# Mutating an antibody Fv against a bacterial DUF2442 domain-containing protein

The N-terminal methionine is the most distinctive residue of this site on the target, a bacterial DUF2442 domain-containing protein. It touches both chains of the starting antibody Fv, and glutamates and aromatic side chains lie nearby.

Target sequence: MVEVNKAKYLGDYVINLSFNNGRSGNVNLEESLFNDKRAAFAVLRDKSEFSKFKVEHSTLVWGDEFELAAEYLFFLAFKDDPELQDQFKAWGYVA

Starting Fv: VH: EVQLVQSGAEVKKPGASVKVSCKASGFKLISLMMHWVRQRPGQGLEWIGWIIDFGDFQMFDPKFQGKARITVDASISTAYLELSRLRSDDTAVYYCSRRRFDYWGQGTLVTVSS VL: AVVMTQTPLSLPVTLGQPASISCKSSQSLVDSEGKNYLNWFQQRPGQSPKRLIYLASNSDSGVPDRFSGSGSGTDFTLKISRVEAEDLGVYYCWQSLQYPLTFGQGTKLEIK

Computed backbone of the complex, before any changes:
């Protein structure tokens, strides 16, 4: 299972993440937050609210109610890494 | 406050399908990981798979690939497990669980008999 | 897939005495930082499984101090220092390093 160890805000909707496999990478959540119209994401489109994330439960959490699964964050950080394409296929992220 | 409440017991014939529900309360089901696990009578636990309701991401143990389907309806805070082409050895209690198994549903007995 | 093997499969105990359950994995569960992705569930009769130990040796919230986990790599142990009646049930080791997630066969803790 993927775990987020550390997170650093880089501004806008970009966060640097360190994962339990020893890799670090940047995730840009702008597309994810703006393409999904569900009300839960509306608050996070405000950058001041977006920046209030914490690392809890081995992933990114906002307040008491919203989190993003670490496997999704790992995909966004490393989606172009050829070593991980078989894993992403198994997750249903790629065909 | 955090609860996972599953649908009631089911009795099915071989070859049928079943859909088990898992209703979440006390948290938002959007974008976190939900697992399904089964326990056959007198046997241990078997991981079926998980879903993340964000980008329709899911994974299954290979032995359930093509047999199990996991879906989420976030508008009613409910996850589903659907099993097709049921056999008598699919008789089990089916559990949902969230994240890293911190909360579990009460289980749903599915009985498959001719 | 990673095969998890528990011994014994049935463990008769006397209340107040210690108990020990072994779990072996077919592959190393340690990462480059020394974390061991081995976990334990407890399942009391008629109940859902419950988290007991995570990352080999960390107790979950509300777990009594008489439970302890140890081990590294491929060899892991769950110990109960003094068995109480509420400890009866089945204990599963499982690994969270690789998919598919895999479980040991379970060890049934029962009174002699």
């Amino acid at each position: 299972m993927v775990e987020v160890n550390k997170a650093k805000y880089l501004g806008d909707y970009v966060i640097n993440l360190s994962f339990n496999n020893g890799r670090s990478g940047n995730v840009n959540l702008e597309e994810s937050l703006f393409n999904d119209k569900r009300a839960a994401f509306a608050v996070l489109r405000d950058k001041s609210e977006f920046s209030k994330f914490k690392v809890e439960h081995s992933t990114l959490v906002w307040g008491d109610e919203f989190e993003l699964a670490a496997e999704y964050l790992f995909f966004l950080a490393f989606k172009d890494d050829p070593e991980l394409q078989d894993q992403f296929k198994a997750w249903g992220y790629v065909a | 406050e955090v609860q996972l409440v599953q649908s009631g017991a089911e009795v099915k014939k071989p070859g049928a399908s079943v859909k088990v529900s898992c209703k979440a309360s006390g948290f938002k089901l959007i974008s976190l990981m939900m697992h399904w696990v089964r326990q056959r009578p007198g046997q241990g636990l078997e991981w079926i798979g998980w879903i993340i309701d964000f980008g329709d991401f899911q994974m299954f143990d290979p032995k359930f690939q093509g047999k199990a389907r996991i879906t989420v309806d976030a508008s009613i805070s409910t996850a589903y497990l659907e099993l097709s082409r049921l056999r008598s050895d699919d008789t089990a209690v089916y559990y949902c669980s969230r994240r890293r198994f911190d909360y579990w549903g009460q289980g749903t007995l599915v009985t498959v008999s001719s | 897939a990673v095969v998890m093997t528990q011994t014994p499969l049935s463990l008769p105990v006397t209340l107040g005495q210690p108990a020990s359950i072994s779990c072996k994995s077919s592959q190393s569960l340690v990462d480059s930082e020394g974390k061991n992705y081995l976990n334990w569930f407890q399942q009391r009769p008629g109940q859902s499984p419950k988290r007991l130990i995570y990352l080999a040796s960390n107790s979950d919230s509300g777990v009594p101090d008489r439970f302890s986990g140890s081990g590294s790599g491929t060899d892991f142990t769950l110990k109960i220092s003094r068995v109480e009646a509420e400890d009866l049930g089945v204990y599963y080791c499982w690994q969270s390093l690789q998919y598919p997630l895999t479980f040991g066969q379970g060890t049934k803790l029962e009174i002699k």

All structures are modeled, and every binding outcome is a prediction drawn from them, not a measurement. HC and LC mark the binder's heavy and light chains, each numbered sequentially, and residues without a prefix belong to the target. Each step is compared with the current lead, initially the starting Fv.

## 1. HC Lys28, HC Phe57 and LC Leu97

With HC p.Lys28Ser, HC p.Phe57Arg and LC p.Leu97Ala in place, the target is predicted to be engaged about as well as by the current lead, which stays. HC Ser28 loses the Glu65 salt bridge. In CDR-H2, HC Arg57 gives up Tyr72 and Phe75, keeps Tyr93 and hydrogen-bonds to the Gly92 backbone, perhaps in compensation. LC residue 97 only grazes Met1 either way.

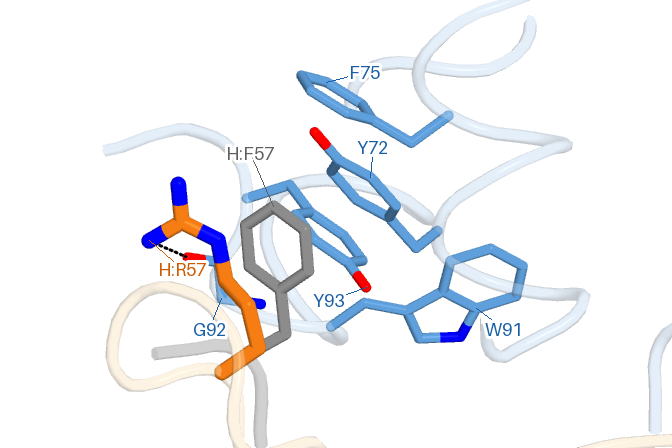
HC p.Phe57Arg near Tyr72, Phe75 and Tyr93, with the old side chain gray, the new one orange and target residues blue. Throughout, dashed lines are the polar contacts of just the one model drawn; the text follows the consensus of the predictions, so the two can differ.

## 2. HC Met33, Phe57 and Arg99

HC p.Met33Leu, p.Phe57Val and p.Arg99Thr leave the Fv a far weaker predicted binder. HC Leu33 loosens the packing on Glu71, HC Val57 reaches only Tyr93 of three aromatic partners, and HC Thr99 loses His57 and the Glu67 salt bridge. The interface thins in three places, so no single mutation can be blamed.

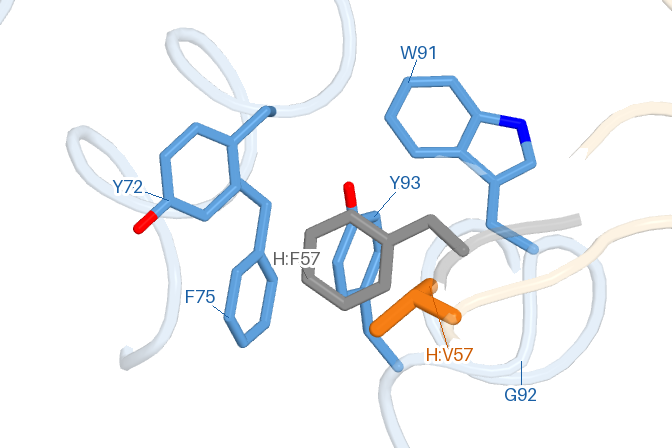
HC p.Phe57Val beside Tyr72, Phe75 and Tyr93.

## 3. HC Lys28

Following HC p.Lys28Leu, the complex shows essentially unchanged predicted binding, and the lead stays. This CDR-H1 position trades its Glu65 salt bridge for packing on Ala40 and Phe66, which suggests that either chemistry serves.

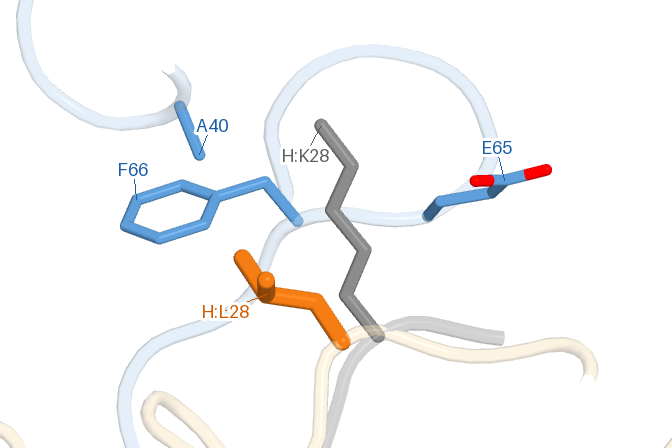
HC p.Lys28Leu with Ala40, Glu65 and Phe66.

## 4. HC Arg99

When HC p.Arg99Gly is introduced, predicted binding is weakened. The CDR-H3 arginine packs on His57 and pairs with Glu67, whereas glycine only brushes Met1. The HC Lys28 salt bridge and the HC Arg100 packing on Glu3 also disappear, so the cost may reflect a more flexible loop and wider shifts, not simply lost charge.

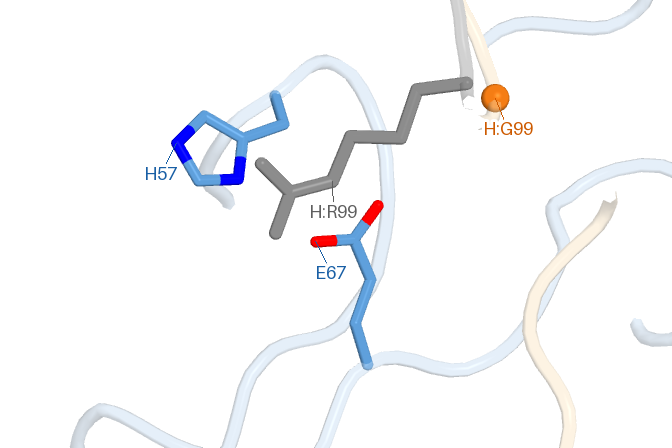
HC p.Arg99Gly with His57 and Glu67.

## 5. LC Ser96

For LC p.Ser96Ile, the predicted change in binding is a decrease. Both CDR-L3 residues pack on Met1 and share a backbone hydrogen bond with it. However, HC Arg100 loses Met1, and HC Arg99 exchanges its Glu67 salt bridge for hydrogen bonds to the target backbone. The added bulk may disturb neighboring CDR-H3.

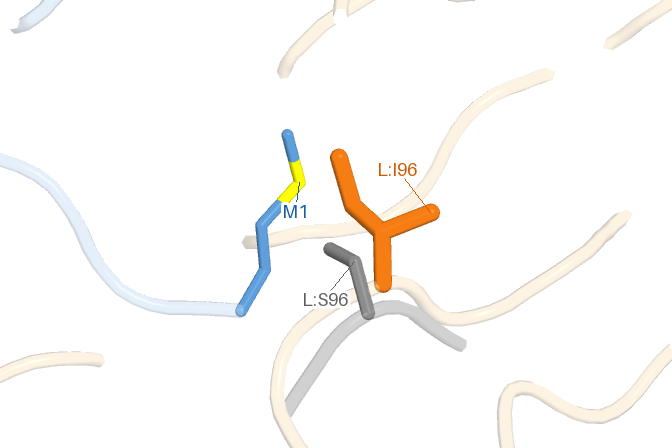
LC p.Ser96Ile beside Met1.

## 6. HC Arg100, LC Tyr37 and LC Leu97

The variant carrying HC p.Arg100Phe, LC p.Tyr37Phe and LC p.Leu97Val is predicted to bind far less tightly than the current lead. HC Phe100 packs on Met1 and His57 but cannot reproduce arginine's Glu3 salt bridge or hydrogen bond to the Val2 backbone. LC Phe37 lacks the hydroxyl that bonds to Asn20, and LC Val97 remains peripheral. The combined loss of polar contacts is a plausible cause.

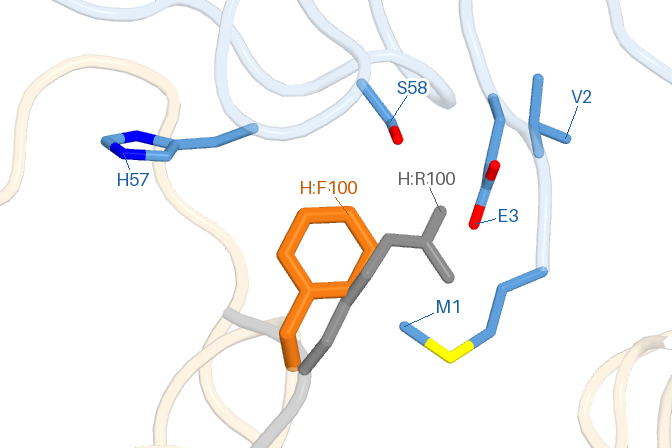
HC p.Arg100Phe with Met1, Val2, Glu3 and His57.

## 7. HC Arg100

With HC p.Arg100Tyr in place, predicted engagement is worse than with the current lead. Tyrosine packs on His57 and hydrogen-bonds to Glu67, but leaves Met1, Val2 and Glu3. A long, positive side chain appears better suited to this stretch and its glutamate.

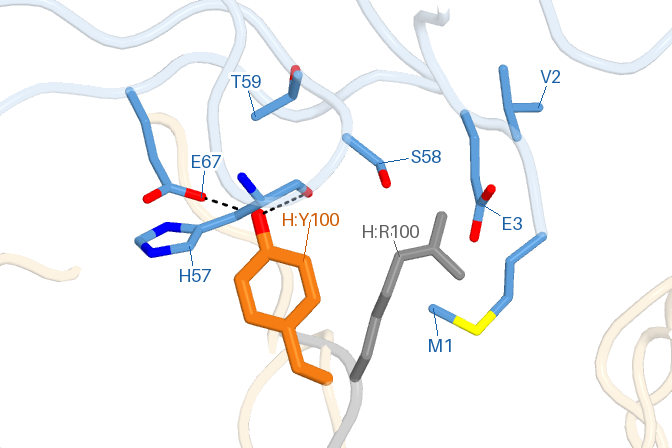
HC p.Arg100Tyr with Met1, Glu3, His57 and Glu67.

## 8. HC Trp50

HC p.Trp50Arg leaves the Fv about equally good in predicted binding, and it is not adopted. Packing on Glu71 becomes a salt bridge, joined by a hydrogen bond to the Trp91 backbone. The cost of desolvating these charges may cancel the gain.

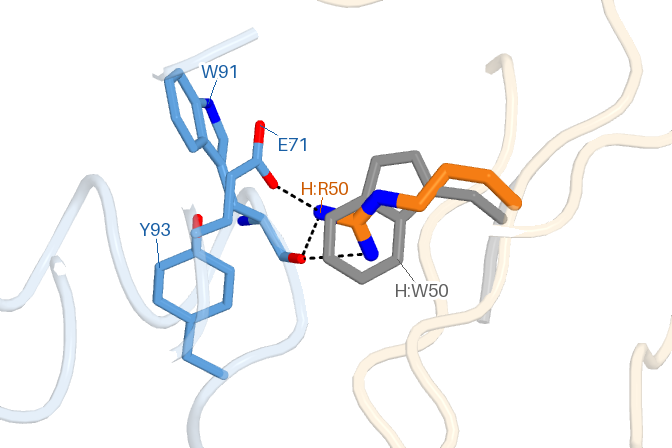
HC p.Trp50Arg with Glu71, Trp91 and Tyr93.

## 9. HC Phe57, HC Arg100 and LC Tyr99

Following HC p.Phe57Ser, HC p.Arg100Glu and LC p.Tyr99Trp, the complex shows severely impaired predicted binding. HC Ser57 loses nearly all the aromatic packing, and HC Glu100, now sharing the charge of Glu3, abandons the N-terminus. LC Trp99 keeps Met1 and Trp91 but loses the Glu71 hydrogen bond. Their separate costs are unresolved.

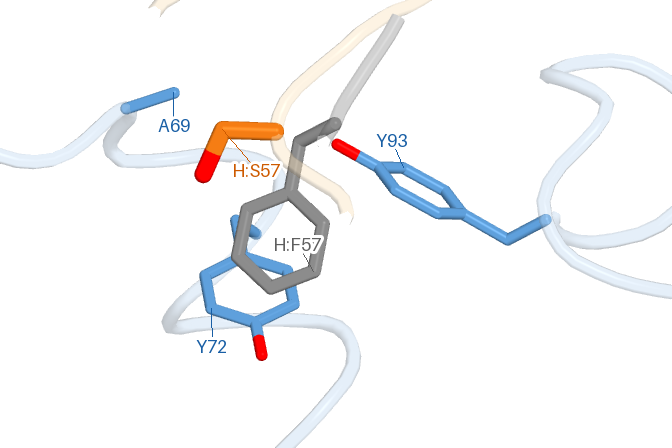
HC p.Phe57Ser with Ala69, Tyr72 and Tyr93, the old binder overlaid on the new pose.

## 10. LC Tyr99

When LC p.Tyr99Thr is introduced, modeled binding weakens. The CDR-L3 tyrosine packs on Met1 and Trp91 while hydrogen-bonding to Glu71. Threonine only skims Trp91 and is probably too short to bridge these partners.

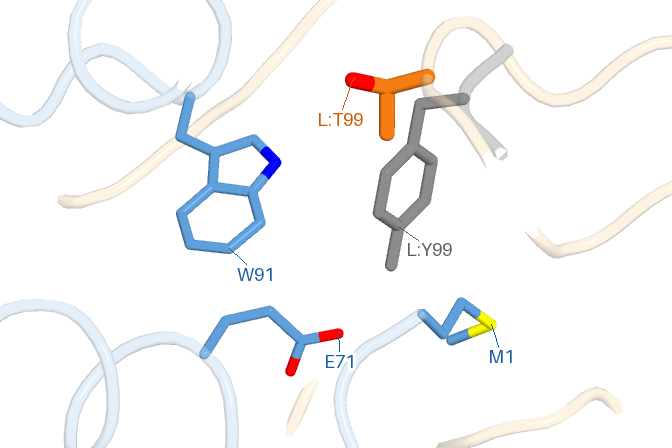
LC p.Tyr99Thr with Met1, Glu71 and Trp91.

## 11. LC Tyr37

For LC p.Tyr37Gln, the predicted change in binding is an increase, and this variant becomes the current lead. Tyrosine packs on Glu3 and Asn20 and hydrogen-bonds to the latter, while glutamine hydrogen-bonds to Glu3. LC Ser32 and LC Glu33 gain packing on Asn21 and Asn20, respectively. Removing the ring may let CDR-L1 settle closer, although LC Asp31 now approaches the like-charged Glu3.

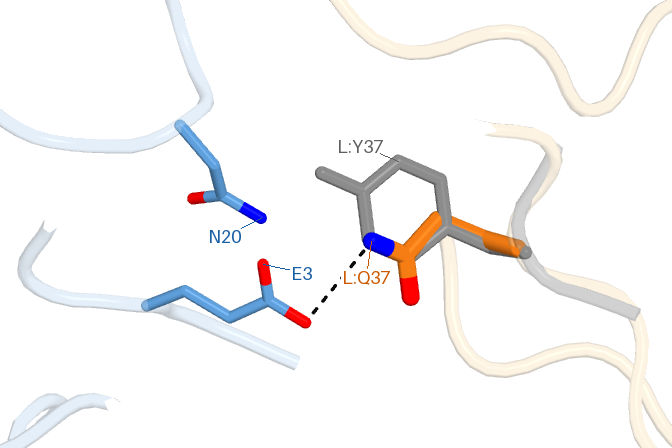
LC p.Tyr37Gln with Glu3 and Asn20.

## 12. LC Leu97

The LC p.Leu97Met variant is expected to bind about as tightly as the current lead, which is retained. Neither side chain has more than a marginal contact with Met1, so this position probably contributes little.

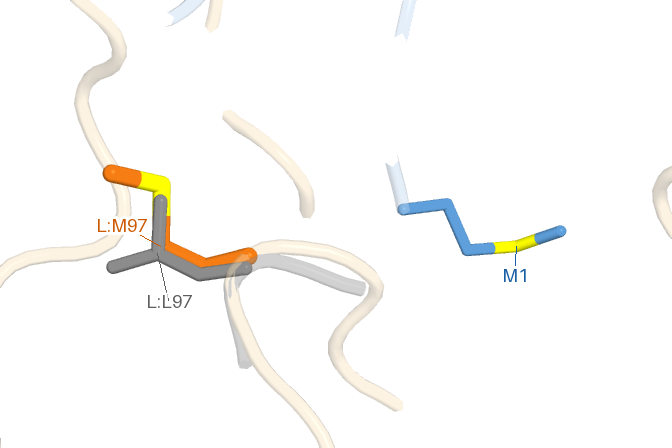
LC p.Leu97Met near Met1.

## 13. HC Ile30, Ser31 and Leu32

With HC p.Ile30Pro, p.Ser31His and p.Leu32Met in place, the target is predicted to be engaged less well. HC Pro30 keeps Arg38 but loses Phe41, and HC Met32 still packs on Glu67. HC His31 reaches Phe41 and Phe66 but forfeits serine's Leu68 packing and hydrogen bonds to the Glu67 and Ala69 backbones. Together, the mutations may unseat CDR-H1.

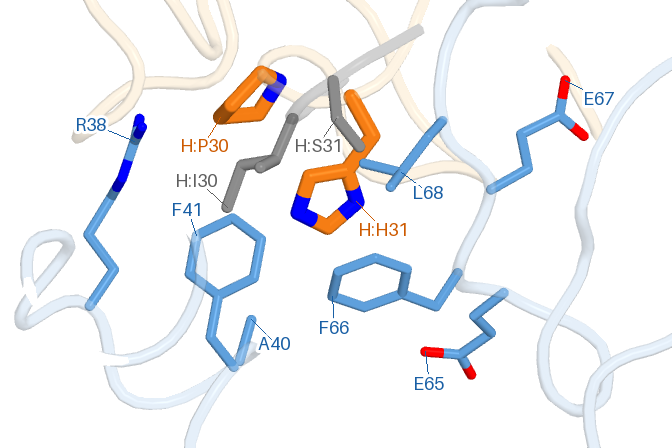
HC p.Ser31His and p.Ile30Pro with Arg38, Phe41, Phe66, Glu67 and Leu68.

## 14. HC Ser31

HC p.Ser31Asn leaves the Fv a weaker predicted binder. Asparagine keeps the Ala69 backbone bond and packs on Leu68 and Tyr72, but loses the bond to Glu67. Its polar amide may be poorly satisfied against this largely nonpolar surface.

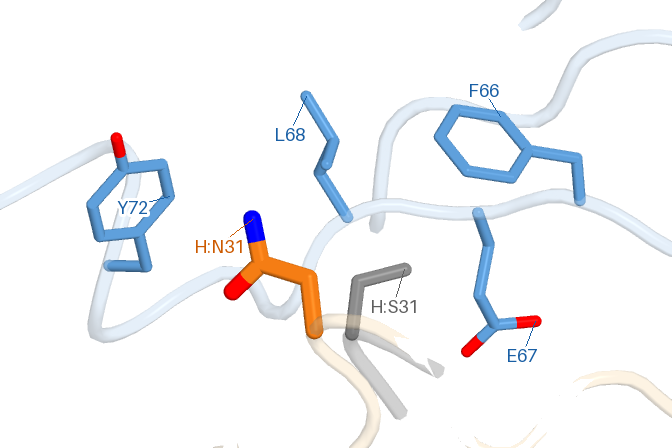
HC p.Ser31Asn with Phe66, Glu67, Leu68 and Tyr72.

## 15. LC Ser96

Following LC p.Ser96Arg, the complex shows impaired predicted binding. Arginine keeps the Met1 contacts and adds a Glu3 salt bridge, but HC Arg100 loses Met1 and HC Arg99 loses its Glu67 salt bridge. Isoleucine causes the same losses, pointing to size as the problem.

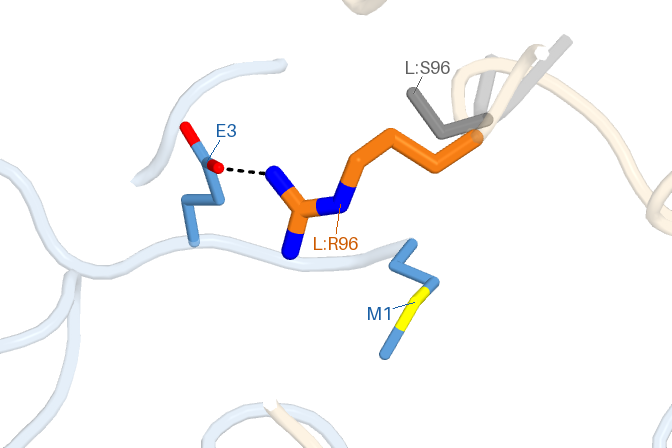
LC p.Ser96Arg with Met1 and Glu3.

## 16. HC Ser31

When HC p.Ser31Leu is introduced, predicted binding improves, giving a new lead. Like asparagine, leucine loses the Glu67 hydrogen bond and keeps the Ala69 one, but it packs on Phe41 as well as Leu68 and Tyr72. HC Phe54 also gains Phe75. Filling this hydrophobic patch with a nonpolar side chain probably outweighs the lost bond.

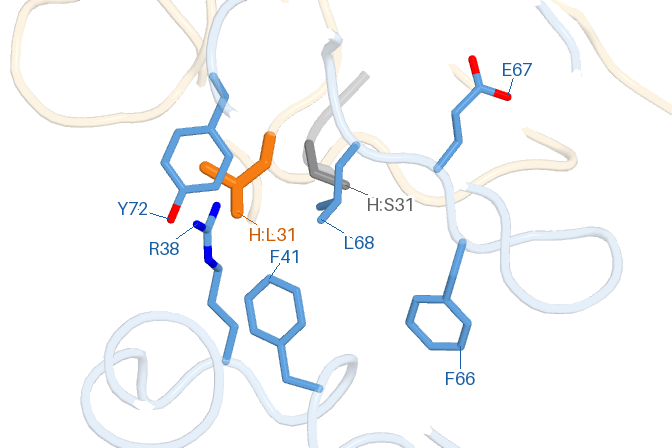
HC p.Ser31Leu with Phe41, Glu67, Leu68 and Tyr72.

## 17. HC Arg99, LC Ser32 and LC Glu33

For HC p.Arg99Glu, LC p.Ser32Gly and LC p.Glu33Ile, the predicted change in binding is an increase, and all three are carried forward. HC Glu99 loses His57 and replaces the Glu67 salt bridge with a like-charge approach. LC Gly32 keeps only a backbone bond to Asn20, where serine also bonds to Asn21 and Gly22. LC Ile33 still packs on Asn20 but loses a hydrogen bond to Asn5. These contacts do not explain the gain, and no mutation can be credited alone, although HC Arg98 pairs with Glu67 in this model and may compensate.

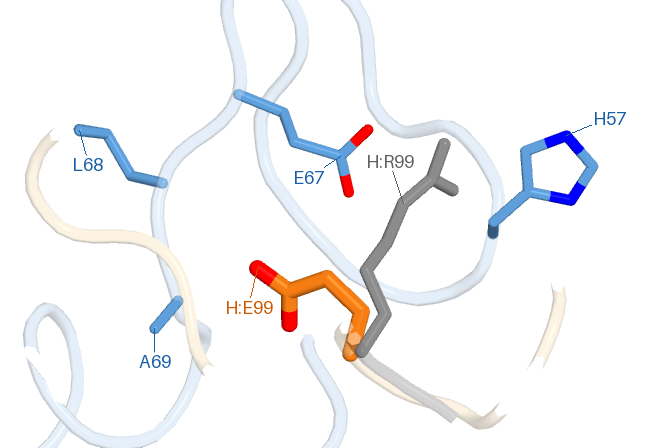
HC p.Arg99Glu with His57, Glu67, Leu68 and Ala69.

## What the target wants from a binder

The best design combines HC p.Ser31Leu and p.Arg99Glu with LC p.Ser32Gly, p.Glu33Ile and p.Tyr37Gln. It is predicted to bind far better than the starting Fv, with a confidently modeled interface.

Final Fv: VH: EVQLVQSGAEVKKPGASVKVSCKASGFKLILLMMHWVRQRPGQGLEWIGWIIDFGDFQMFDPKFQGKARITVDASISTAYLELSRLRSDDTAVYYCSRERFDYWGQGTLVTVSS VL: AVVMTQTPLSLPVTLGQPASISCKSSQSLVDGIGKNQLNWFQQRPGQSPKRLIYLASNSDSGVPDRFSGSGSGTDFTLKISRVEAEDLGVYYCWQSLQYPLTFGQGTKLEIK

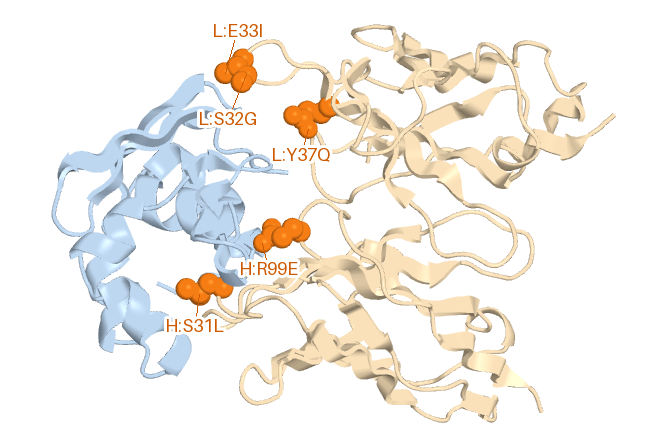
The final complex, with the target pale blue, the binder pale orange and side chains that differ from the start as orange spheres.

Around the target's N-terminus, the predictions favor arginine at HC 100 and glutamine at LC 37 to meet Glu3, a small residue at LC 96, and tyrosine at LC 99 to span Met1 and Glu71. Against Phe41, Leu68 and Tyr72, they favor nonpolar leucine at HC 31, with its backbone bond to Ala69 intact. Phenylalanines at HC 54 and 57 cover the adjoining aromatic surface, though neither is tested alone.

HC 28, HC 50 and LC 97 tolerate the substitutions tried, and HC 99 need not be positive in the final combination. The predictions argue against bulk at LC 96, asparagine at HC 31, glycine at HC 99, shortening LC Tyr99 and replacing HC Arg100. An added salt bridge is not enough by itself to improve predicted binding.